The target is the ribosome maturation factor RimM from Terriglobia, possibly a single domain of it, and the binder is a nanobody. Both are numbered sequentially along the chain shown, not by an antibody scheme.

Target sequence: MPEPGWIVLAQVERSRGRRGEVLARNYTAGPQRFQGLTVTLFPGQVERRVESAWDHDGRLVLKLEGVDSISAAEQLRGCEVCVPKQARIPAGEGEYFYSDLVGFELTDFESGEQIGVVDGWSETGGPVLLEAGEVLVPFAASIIRDIDAAARRIRVTLPEGLRELNQ

Starting binder sequence: EVQLVESGGGLVQTGDSLRLSCAASGSISSSDEMAWFRQAPGKQRELVARVLSPIFKLYADFAKVRFTISRDTAKQTVYLQMSSLRPEDTAVYYCAVRKDGREYWGQGTQVTVSS

The predicted pose of the binder on its target:
């Protein structure tokens, strides 16, 4: 049983395949939540990187780094696949978590001028606002032109009235 | 004018999955925002997830592991797939659309997760 502060993402049911894959019950929204993730296996508290994850007939298949044989995979039967409560969870293409946008650079789409770096967001009483210091940028389709996750950059077009948004 | 009808809620057990649907009547374009919110008894309504366009989906942190939002623009429908449900997910789930600066809300669908 994992200690408090862990989230169970899956439970290994048995080995699958000659390369050491495992078949698991998936507790997450889908295999995309495992891509490139470092997980901790219980019992034993062994860390493993997920090399690949996919769905097979409604069941999760995982290939874990360092688990490369049927016998190694079979030793994982019954293990819980966990991450720390605060772990960063992979998003699918086009998917973003608000907390993951912290640290993204906001730039003007037309000029390339840096507006700020996202340090939070707000939902109080109105549309979602990205916060970058004292600048508030509505997270809306008419304003957000592009999100480049690799460059950690959000390009926006701010109407003239919104350039004057400060607290 | 836009009217929203949620469906798919119900009583389920811990560990179950549910798919909520929200069908919109009236004219909605792919640039209109659709979202799911939830409100537990005695709590304030909170965002679950939002779709701004086919390209952008945003999730609240509590939803990032177990929930997926999707949209079928042709059917004017937004979905919330909820996996591995827990008792703390018990709430009324509301669909919302933001169109032309106005927000439209459904009446909600109850999700109850028993221990």
């Amino acid at each position: 049983m994992p200690e408090p502060g862990w989230i169970v993402l899956a439970q290994v049911e048995r080995s699958r395949g000659r390369r050491g894959e495992v078949l698991a019950r998936n507790y997450t929204a889908g295999p995309q939540r495992f891509q490139g993730l470092t997980v901790t296996l219980f019992p034993g508290q062994v860390e493993r990187r997920v090399e690949s994850a996919w769905d097979h007939d409604g069941r999760l298949v995982l290939k874990l780094e360092g688990v490369d044989s049927i016998s190694a995979a079979e030793q994982l039967r019954g293990c819980e696949v966990c991450v720390p409560k605060q772990a960063r969870i992979p998003a699918g293409e086009g998917e973003y978590f608000y907390s993951d946008l912290v640290g993204f650079e906001l730039t003007d789409f037309e000029s390339g001028e840096q507006i700020g770096v996202v340090d939070g967001w707000s939902e109080t009483g109105g549309p979602v606002l990205l916060e970058a210091g004292e600048v508030l940028v509505p997270f809306a389709a008419s304003i957000i032109r592009d999100i480049d996750a690799a460059a950690r950059r959000i390009r926006v077009t701010l109407p003239e009235g919104l350039r004057e948004l400060n607290q | 004018e836009v009217q929203l009808v949620e469906s798919g809620g119900g009583l389920v057990q811990t560990g179950d999955s549910l798919r909520l649907s929200c069908a919109a009547s009236g004219s909605i374009s792919s640039s209109d925002e659709m979202a799911w919110f939830r409100q537990a008894p005695g709590k304030q309504r909170e965002l679950v997830a939002r779709v701004l366009s086919p390209i952008f989906k945003l999730y609240a942190d509590f939803a990032k592991v177990r929930f997926t939002i999707s949209r079928d623009t042709a059917k004017q429908t937004v979905y919330l797939q909820m996996s591995s449900l827990r008792p703390e997910d018990t709430a009324v789930y509301y669909c919302a659309v933001r169109k032309d600066g106005r927000e439209y809300w459904g009446q909600g669908t109850q999700v109850t997760v028993s221990s």

Every structure and every outcome described here was computed with a structure prediction model, and none has been confirmed by experiment.

The first variant carried a single edit, Y to R at position 59, in the binder's second CDR loop (CDR2). In the starting design, Y59 hydrogen-bonded to the target's E95, packed against E95 and F97, and shared backbone-backbone hydrogen bonds with Y96 and Y98. If Y to R at position 59 were tested, it should come out behind the starting design, so tyrosine stayed. The model gave no trustworthy placement for R59, so its new contacts can't be read. A likely reason is that arginine, although its charge could suit E95, lacks the aromatic ring that lay against F97.

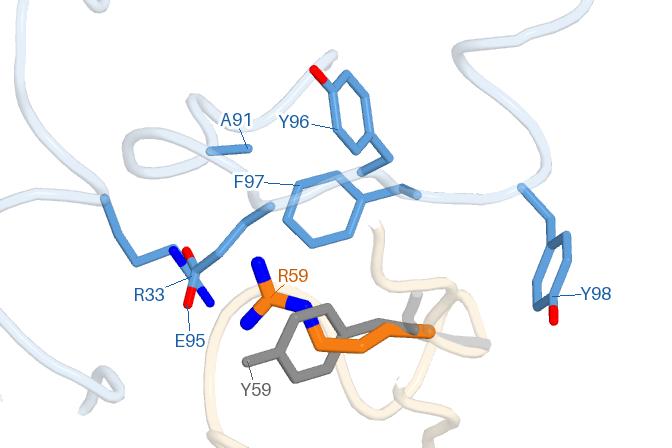
Y to R at position 59, with the old side chain in gray, the new one in orange and target residues including E95, Y96, F97 and Y98 in blue. Only one of the repeated predictions is pictured each time, with dashes for its possible hydrogen bonds; the text counts only contacts that most of the models share.

The next variant combined three edits: L to Q at position 52 and L to A at position 58, both in CDR2, and R to A at position 98 in CDR3. On the target, L52 had packed on F139 and A140, L58 had covered Y96, Y98 and F139, and R98 had made only light contact with P127. The consequence of this trio for complex formation was a predicted loss, and none of it was kept. The variant's pose was too uncertain to show what replaced those contacts. Putting polar glutamine against F139 and A140 may have hurt, but the three edits can't be separated.

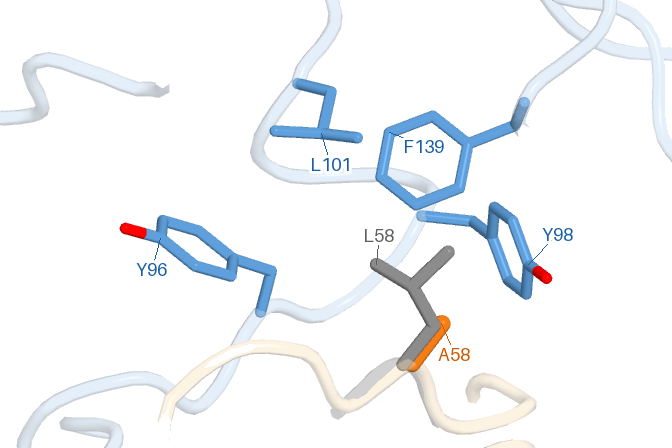
L to A at position 58, shown beside the target's Y96, Y98, L101 and F139.

Another trio followed: E to D at position 33 in CDR1, with F to M at position 56 and L to A at position 58 in CDR2. E33 had only light contact with the target's F139, A140 and A141. F56 packed on Y96, I144 and I147, while L58 again covered Y96, Y98 and F139. Against the target, this variant was predicted to perform better than the starting design, and all three edits were carried forward. D33 touched the same residues just as lightly, M56 kept Y96 and I144 but not I147, and A58 kept Y98 and F139 but not Y96. The binder's K57 also stopped packing on E95. With contacts trimmed rather than added, the contacts don't explain the gain, and no single edit can claim it.

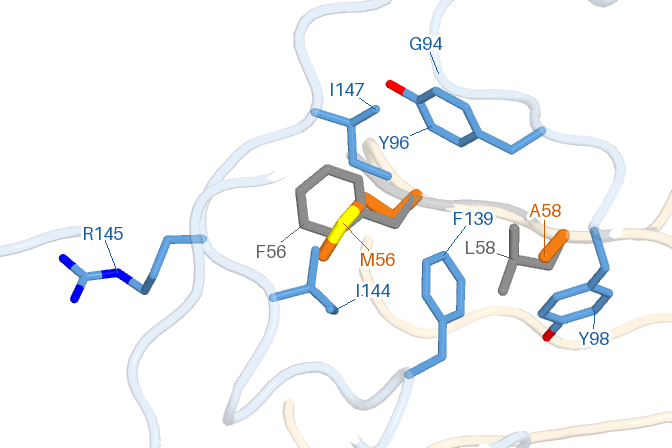
L to A at position 58 and F to M at position 56, near the target's Y96, Y98, F139, I144 and I147.

Position 52 was then edited alone, L to R. In the incumbent, L52 packed on the target's F139, A140 and A141. Once arginine was introduced, the modelled interaction between binder and target weakened severely, and L52 was retained. No reliable contacts could be assigned to R52. The probable problem was a charged side chain facing a patch made of phenylalanine and alanines.

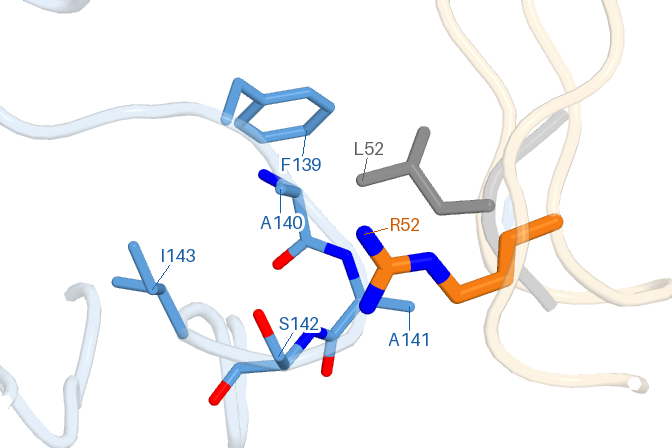
L to R at position 52, with the target's F139, A140, A141, S142 and I143.

Three neighbors in CDR2 changed together next: K to R at position 57, A to G at position 58 and Y to F at position 59. K57 shared backbone-backbone hydrogen bonds with the target's G94 and Y96, A58 packed on Y98 and F139, and Y59 held its hydrogen bond to E95 along with its packing and backbone pairing. Assessed together, these edits left the binder far behind the incumbent by prediction, and none was adopted. The complex was not placed with confidence, so the new contacts are unknown. Phenylalanine keeps the ring but has no hydroxyl, so loss of the hydrogen bond to E95 may have contributed, though the other two edits could have too.

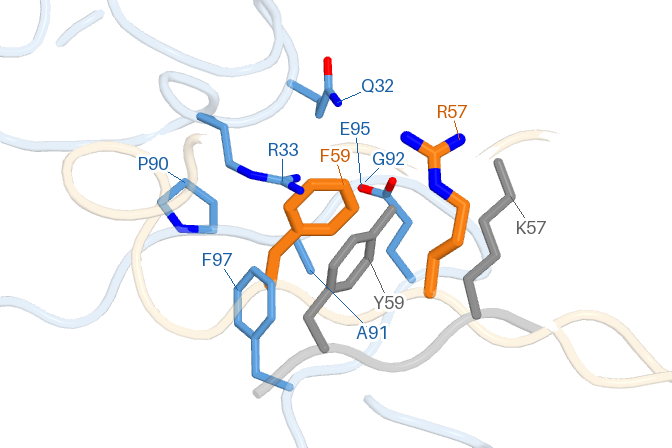
Y to F at position 59 and K to R at position 57, with target residues including R33, E95 and F97.

Position 57 was next edited by itself, K to L. As before, the lysine's recorded contacts were backbone-backbone hydrogen bonds with the target's G94 and Y96. If K to L at position 57 were tested, it should come out behind the incumbent, and lysine remained. The predicted pose was again too uncertain to read contacts for L57. Leucine removes a positive charge close to the acidic E93 and E95, which is a plausible cost.

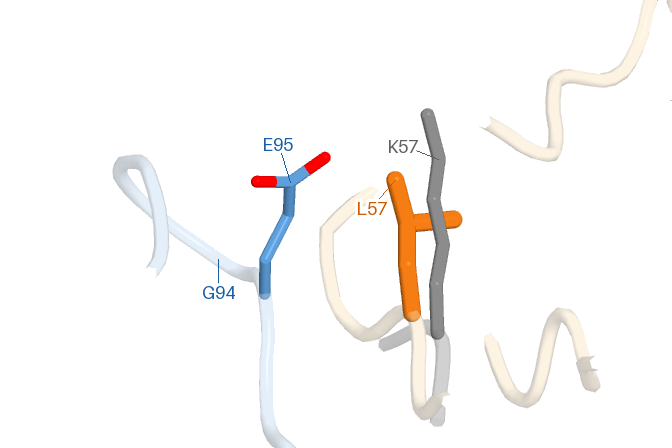
K to L at position 57, beside the target's G94 and E95.

The following variant joined S to R at position 31 in CDR1, L to F at position 52 in CDR2 and R to L at position 98 in CDR3. S31 only brushed the target's A141, L52 packed on F139, A140 and A141, and R98 packed on P127. The consequence for complex formation was a predicted loss, so the incumbent was unchanged. There was no dependable view of the new side chains. F52 is still hydrophobic but bulkier than leucine, and may have fitted the patch less well; the variant can't show which edit mattered.

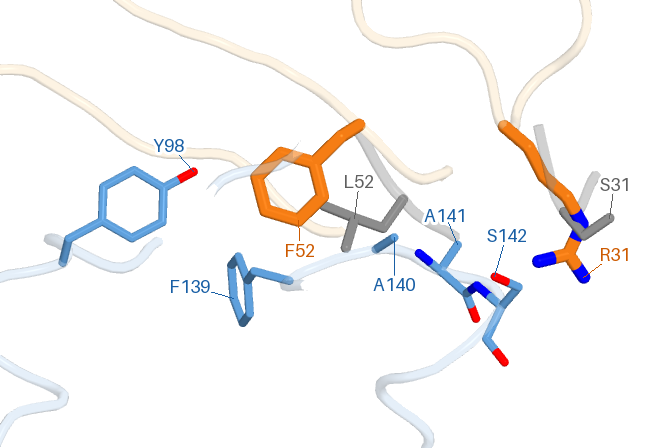
L to F at position 52 and S to R at position 31, near the target's Y98, F139, A140, A141 and S142.

K to R at position 57 now came back as a lone edit. The lysine still relied on backbone-backbone hydrogen bonds with the target's G94 and Y96. Against the target, the R57 variant was predicted to perform better than the incumbent, and R57 was carried forward. It kept the backbone pairing, and its side chain added a hydrogen bond to the backbone of E93. That extra bond, made by a positive side chain in an acidic neighborhood, probably helped. It also suggests that this edit was not what sank the earlier trio containing it.

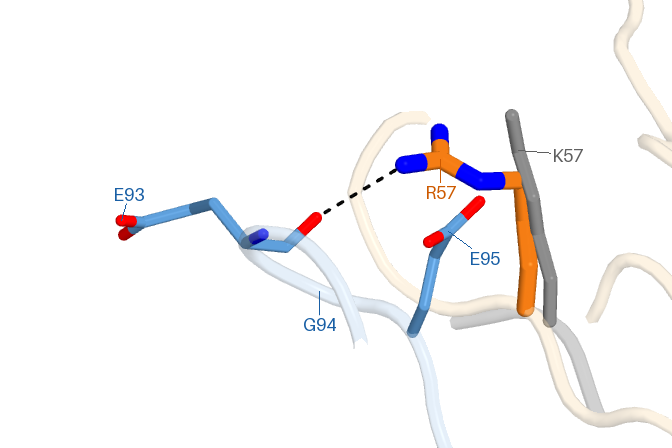
K to R at position 57, with the target's E93, G94 and E95.

Three CDR2 edits were then combined: L to F at position 52, R back to K at position 57 and A to Y at position 58. L52 packed on the target's F139, A140, A141 and I144, R57 held E93 and paired with G94 and Y96, and A58 packed on Y96, Y98 and F139. Once these edits were introduced, the predicted interaction weakened greatly, and all three were dropped. The new contacts could not be resolved. Two larger aromatic side chains may have crowded the surface around F139, but the reversal to lysine was also in play.

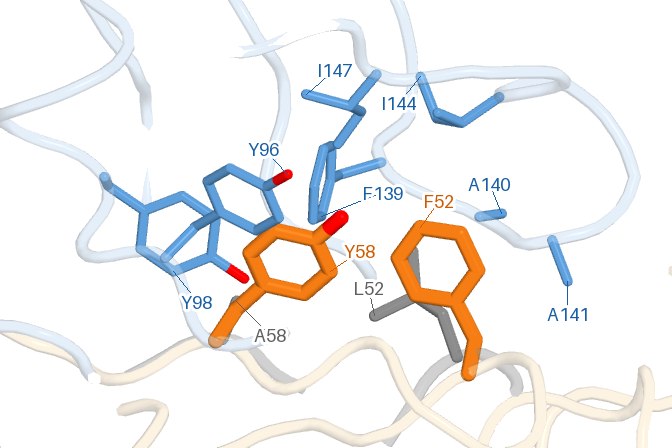
L to F at position 52 and A to Y at position 58, around the target's Y96, Y98, F139, A140, A141, I144 and I147.

Position 59 was edited again, this time Y to P. The tyrosine still combined its hydrogen bond to the target's E95, packing on E95 and F97, and backbone pairing with Y96 and Y98. Assessed alone, proline made the binder far worse than the incumbent by prediction, and Y59 stayed. P59 had no reliably predicted contacts. Proline is poorly suited to backbone hydrogen bonding and also lacks tyrosine's hydroxyl and aromatic ring.

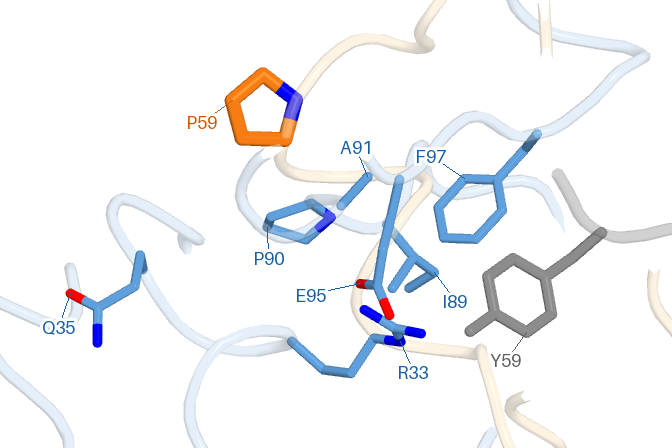
Y to P at position 59, with target residues including R33, I89, E95 and F97.

Next came R to Y at position 57. The arginine's side chain hydrogen-bonded to the backbone of the target's E93, while its own backbone paired with G94 and Y96. If R to Y at position 57 were tested, it should come out far behind the incumbent, so arginine was kept. The model did not settle on a believable pose for Y57. Loss of positive charge near E93 and E95 is the simplest explanation.

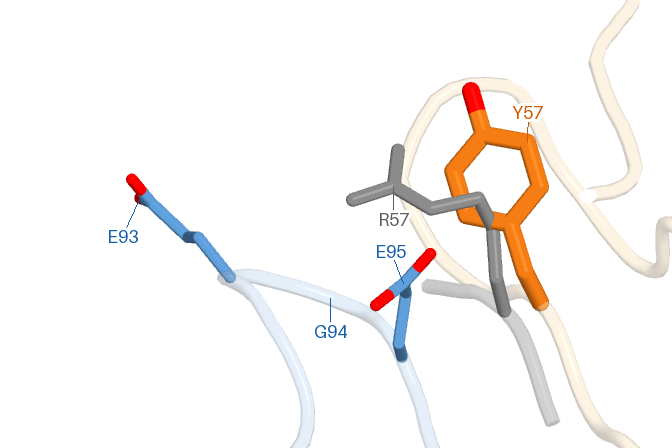
R to Y at position 57, beside the target's E93, G94 and E95.

I to Q at position 55, also in CDR2, was tried alone. I55 had only a slight contact with the target's G94. The consequence for complex formation was a large predicted gain, and Q55 joined the incumbent. Q55 itself touched G94 and Y96 only lightly. Elsewhere, the binder's F37 now packed on G126, R50 on P127 and M56 on R145, while M56 let go of Y96. A polar side chain may simply suit this sparsely contacted spot better than a greasy one, but the modest local contacts don't account for the size of the gain.

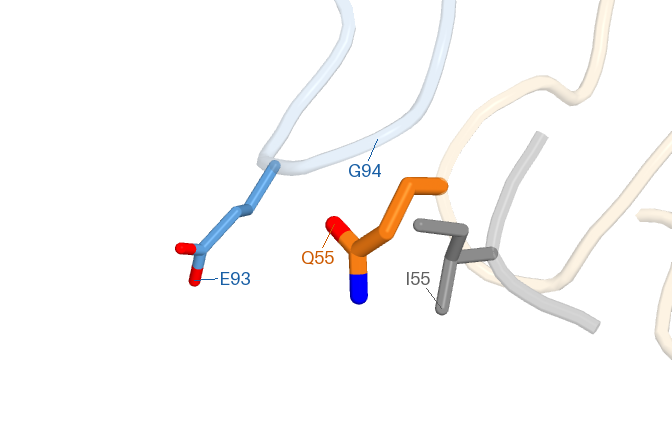
I to Q at position 55, with the target's E93 and G94.

R to Y at position 57 was then repeated on the new incumbent. There R57 formed a salt bridge with the target's E95 and packed on it, besides its hydrogen bond to the backbone of E93 and its pairing with G94 and Y96. Against the target, the Y57 variant was predicted to perform far worse than the incumbent, and R57 remained. Its new contacts could not be trusted. Tyrosine cannot replace the salt bridge, which fits the earlier result at this position.

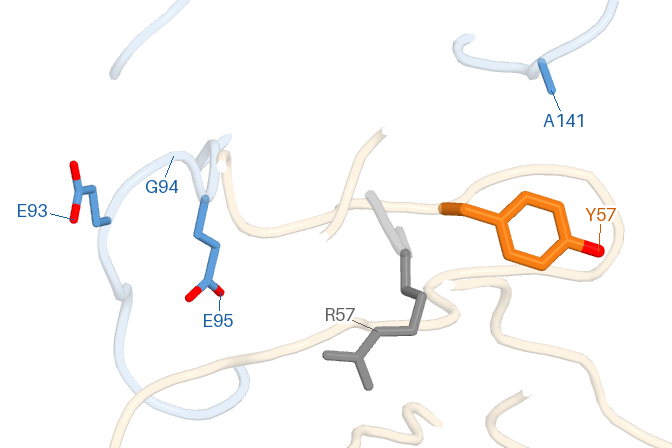
R to Y at position 57, shown with the target's E93, G94, E95 and A141.

Y to R at position 59 also returned on this incumbent. Y59 had the same hydrogen bond to the target's E95, the same packing on E95 and F97, and the same backbone pairing with Y96 and Y98. Once arginine was introduced, the predicted interaction weakened drastically, and tyrosine was kept. The pose was again unreliable. As before, the missing aromatic ring is a reasonable suspect.

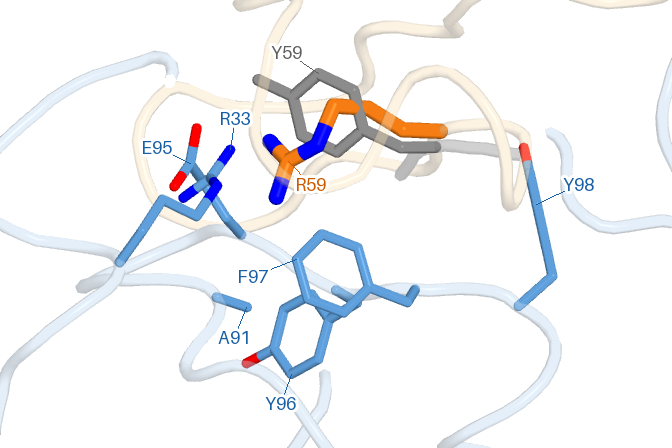
Y to R at position 59, near target residues including R33, E95, Y96, F97 and Y98.

The next variant spread its edits over two loops: S to I at position 31 and D to W at position 33 in CDR1, and R to F at position 98 in CDR3. S31 lightly touched the target's A141 and S142, D33 packed on A141 and hydrogen-bonded to its backbone, and R98 packed on P127. Assessed together, these edits left the binder performing about like the incumbent by prediction, and they were not carried forward. I31 and F98 had no steady target contact, while W33 packed on A140. The binder's neighboring D32 packed on A140 and took up hydrogen bonding with A141, but F37 lost G125, R50 lost P127 and M56 lost R145. These gains and losses may have roughly offset one another.

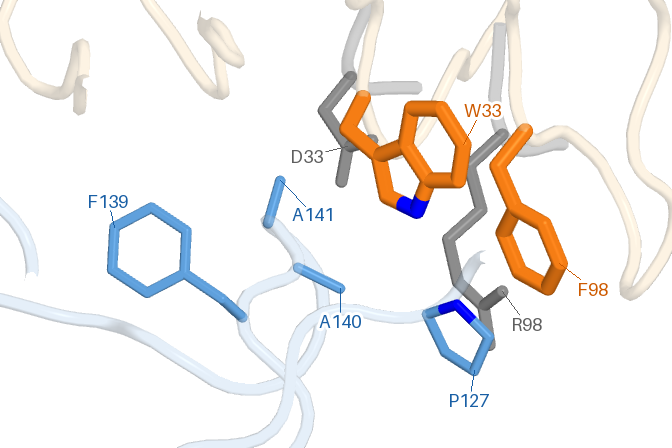
D to W at position 33 and R to F at position 98, with the target's P127, F139, A140 and A141.

The last variant changed CDR2 at three places: Q to D at position 55, R to I at position 57 and A to L at position 58. Q55 lightly touched the target's G94 and Y96, R57 held E93 and E95 as well as its backbone partners, and A58 packed on Y96, Y98 and F139. If this combination were tested, it should come out far behind the incumbent, which therefore stood. D55 kept its light contacts, and L58 added V128 to its packing. I57 kept the backbone pairing and its packing on E95 but lost the salt bridge and the hydrogen bond to E93. The binder's L47 and R50 also lost hydrogen bonds to E123 and G126. Losing arginine's charge, and perhaps adding a negative one nearby, probably outweighed the extra packing, though the edits weren't separated.

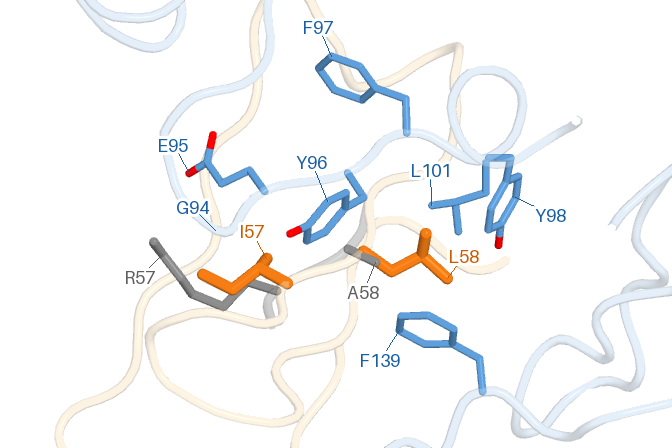
R to I at position 57 and A to L at position 58, near target residues including G94, E95, Y96, Y98 and F139.

The best design overall was the one carrying D33, Q55, M56, R57 and A58, predicted to be far better than the start.

Final binder sequence: EVQLVESGGGLVQTGDSLRLSCAASGSISSSDDMAWFRQAPGKQRELVARVLSPQMRAYADFAKVRFTISRDTAKQTVYLQMSSLRPEDTAVYYCAVRKDGREYWGQGTQVTVSS

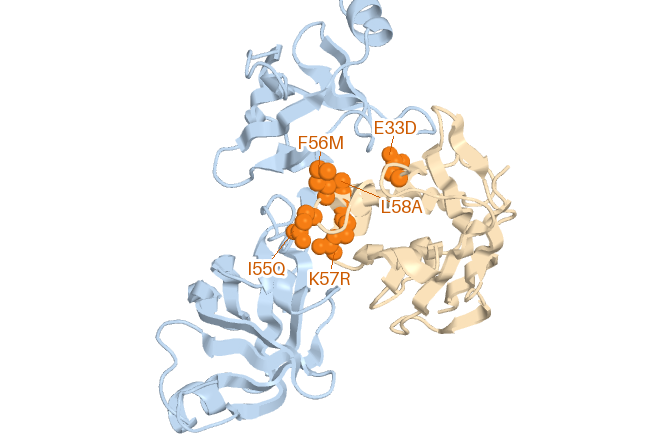
The whole final complex, with the target in pale blue, the binder in pale orange and the side chains that differ from the start as orange spheres.

For this target, the predictions favor a CDR2 that pairs with the backbone from G94 to Y98 and places the right side chains around it. Position 59 wants tyrosine, for its hydrogen bond to E95 and packing on F97; arginine and proline were each predicted to fail there alone, while phenylalanine was tried only in company. Position 57 wants a long, positive side chain beside E93 and E95: arginine was favored over lysine, and leucine and tyrosine were each disfavored. Backbone pairing alone is probably not enough, since the variant with isoleucine kept it and still fell far behind, albeit with other edits.

Position 52 appears to want leucine against F139, A140 and A141. Arginine is clearly one to avoid; glutamine and phenylalanine look unpromising but were never isolated. At position 55, polar, uncharged glutamine was strongly favored over isoleucine, for reasons the contacts leave open. Alanine at 58 and methionine at 56 belong to the best design, but their separate contributions are unknown, and bulkier residues at 58 appeared only in losing combinations. Positions 31, 33 and 98 look more tolerant, since one joint change there came out level. The safest reading is to protect Y59, R57 and L52 first, and to explore the edges of the interface afterwards.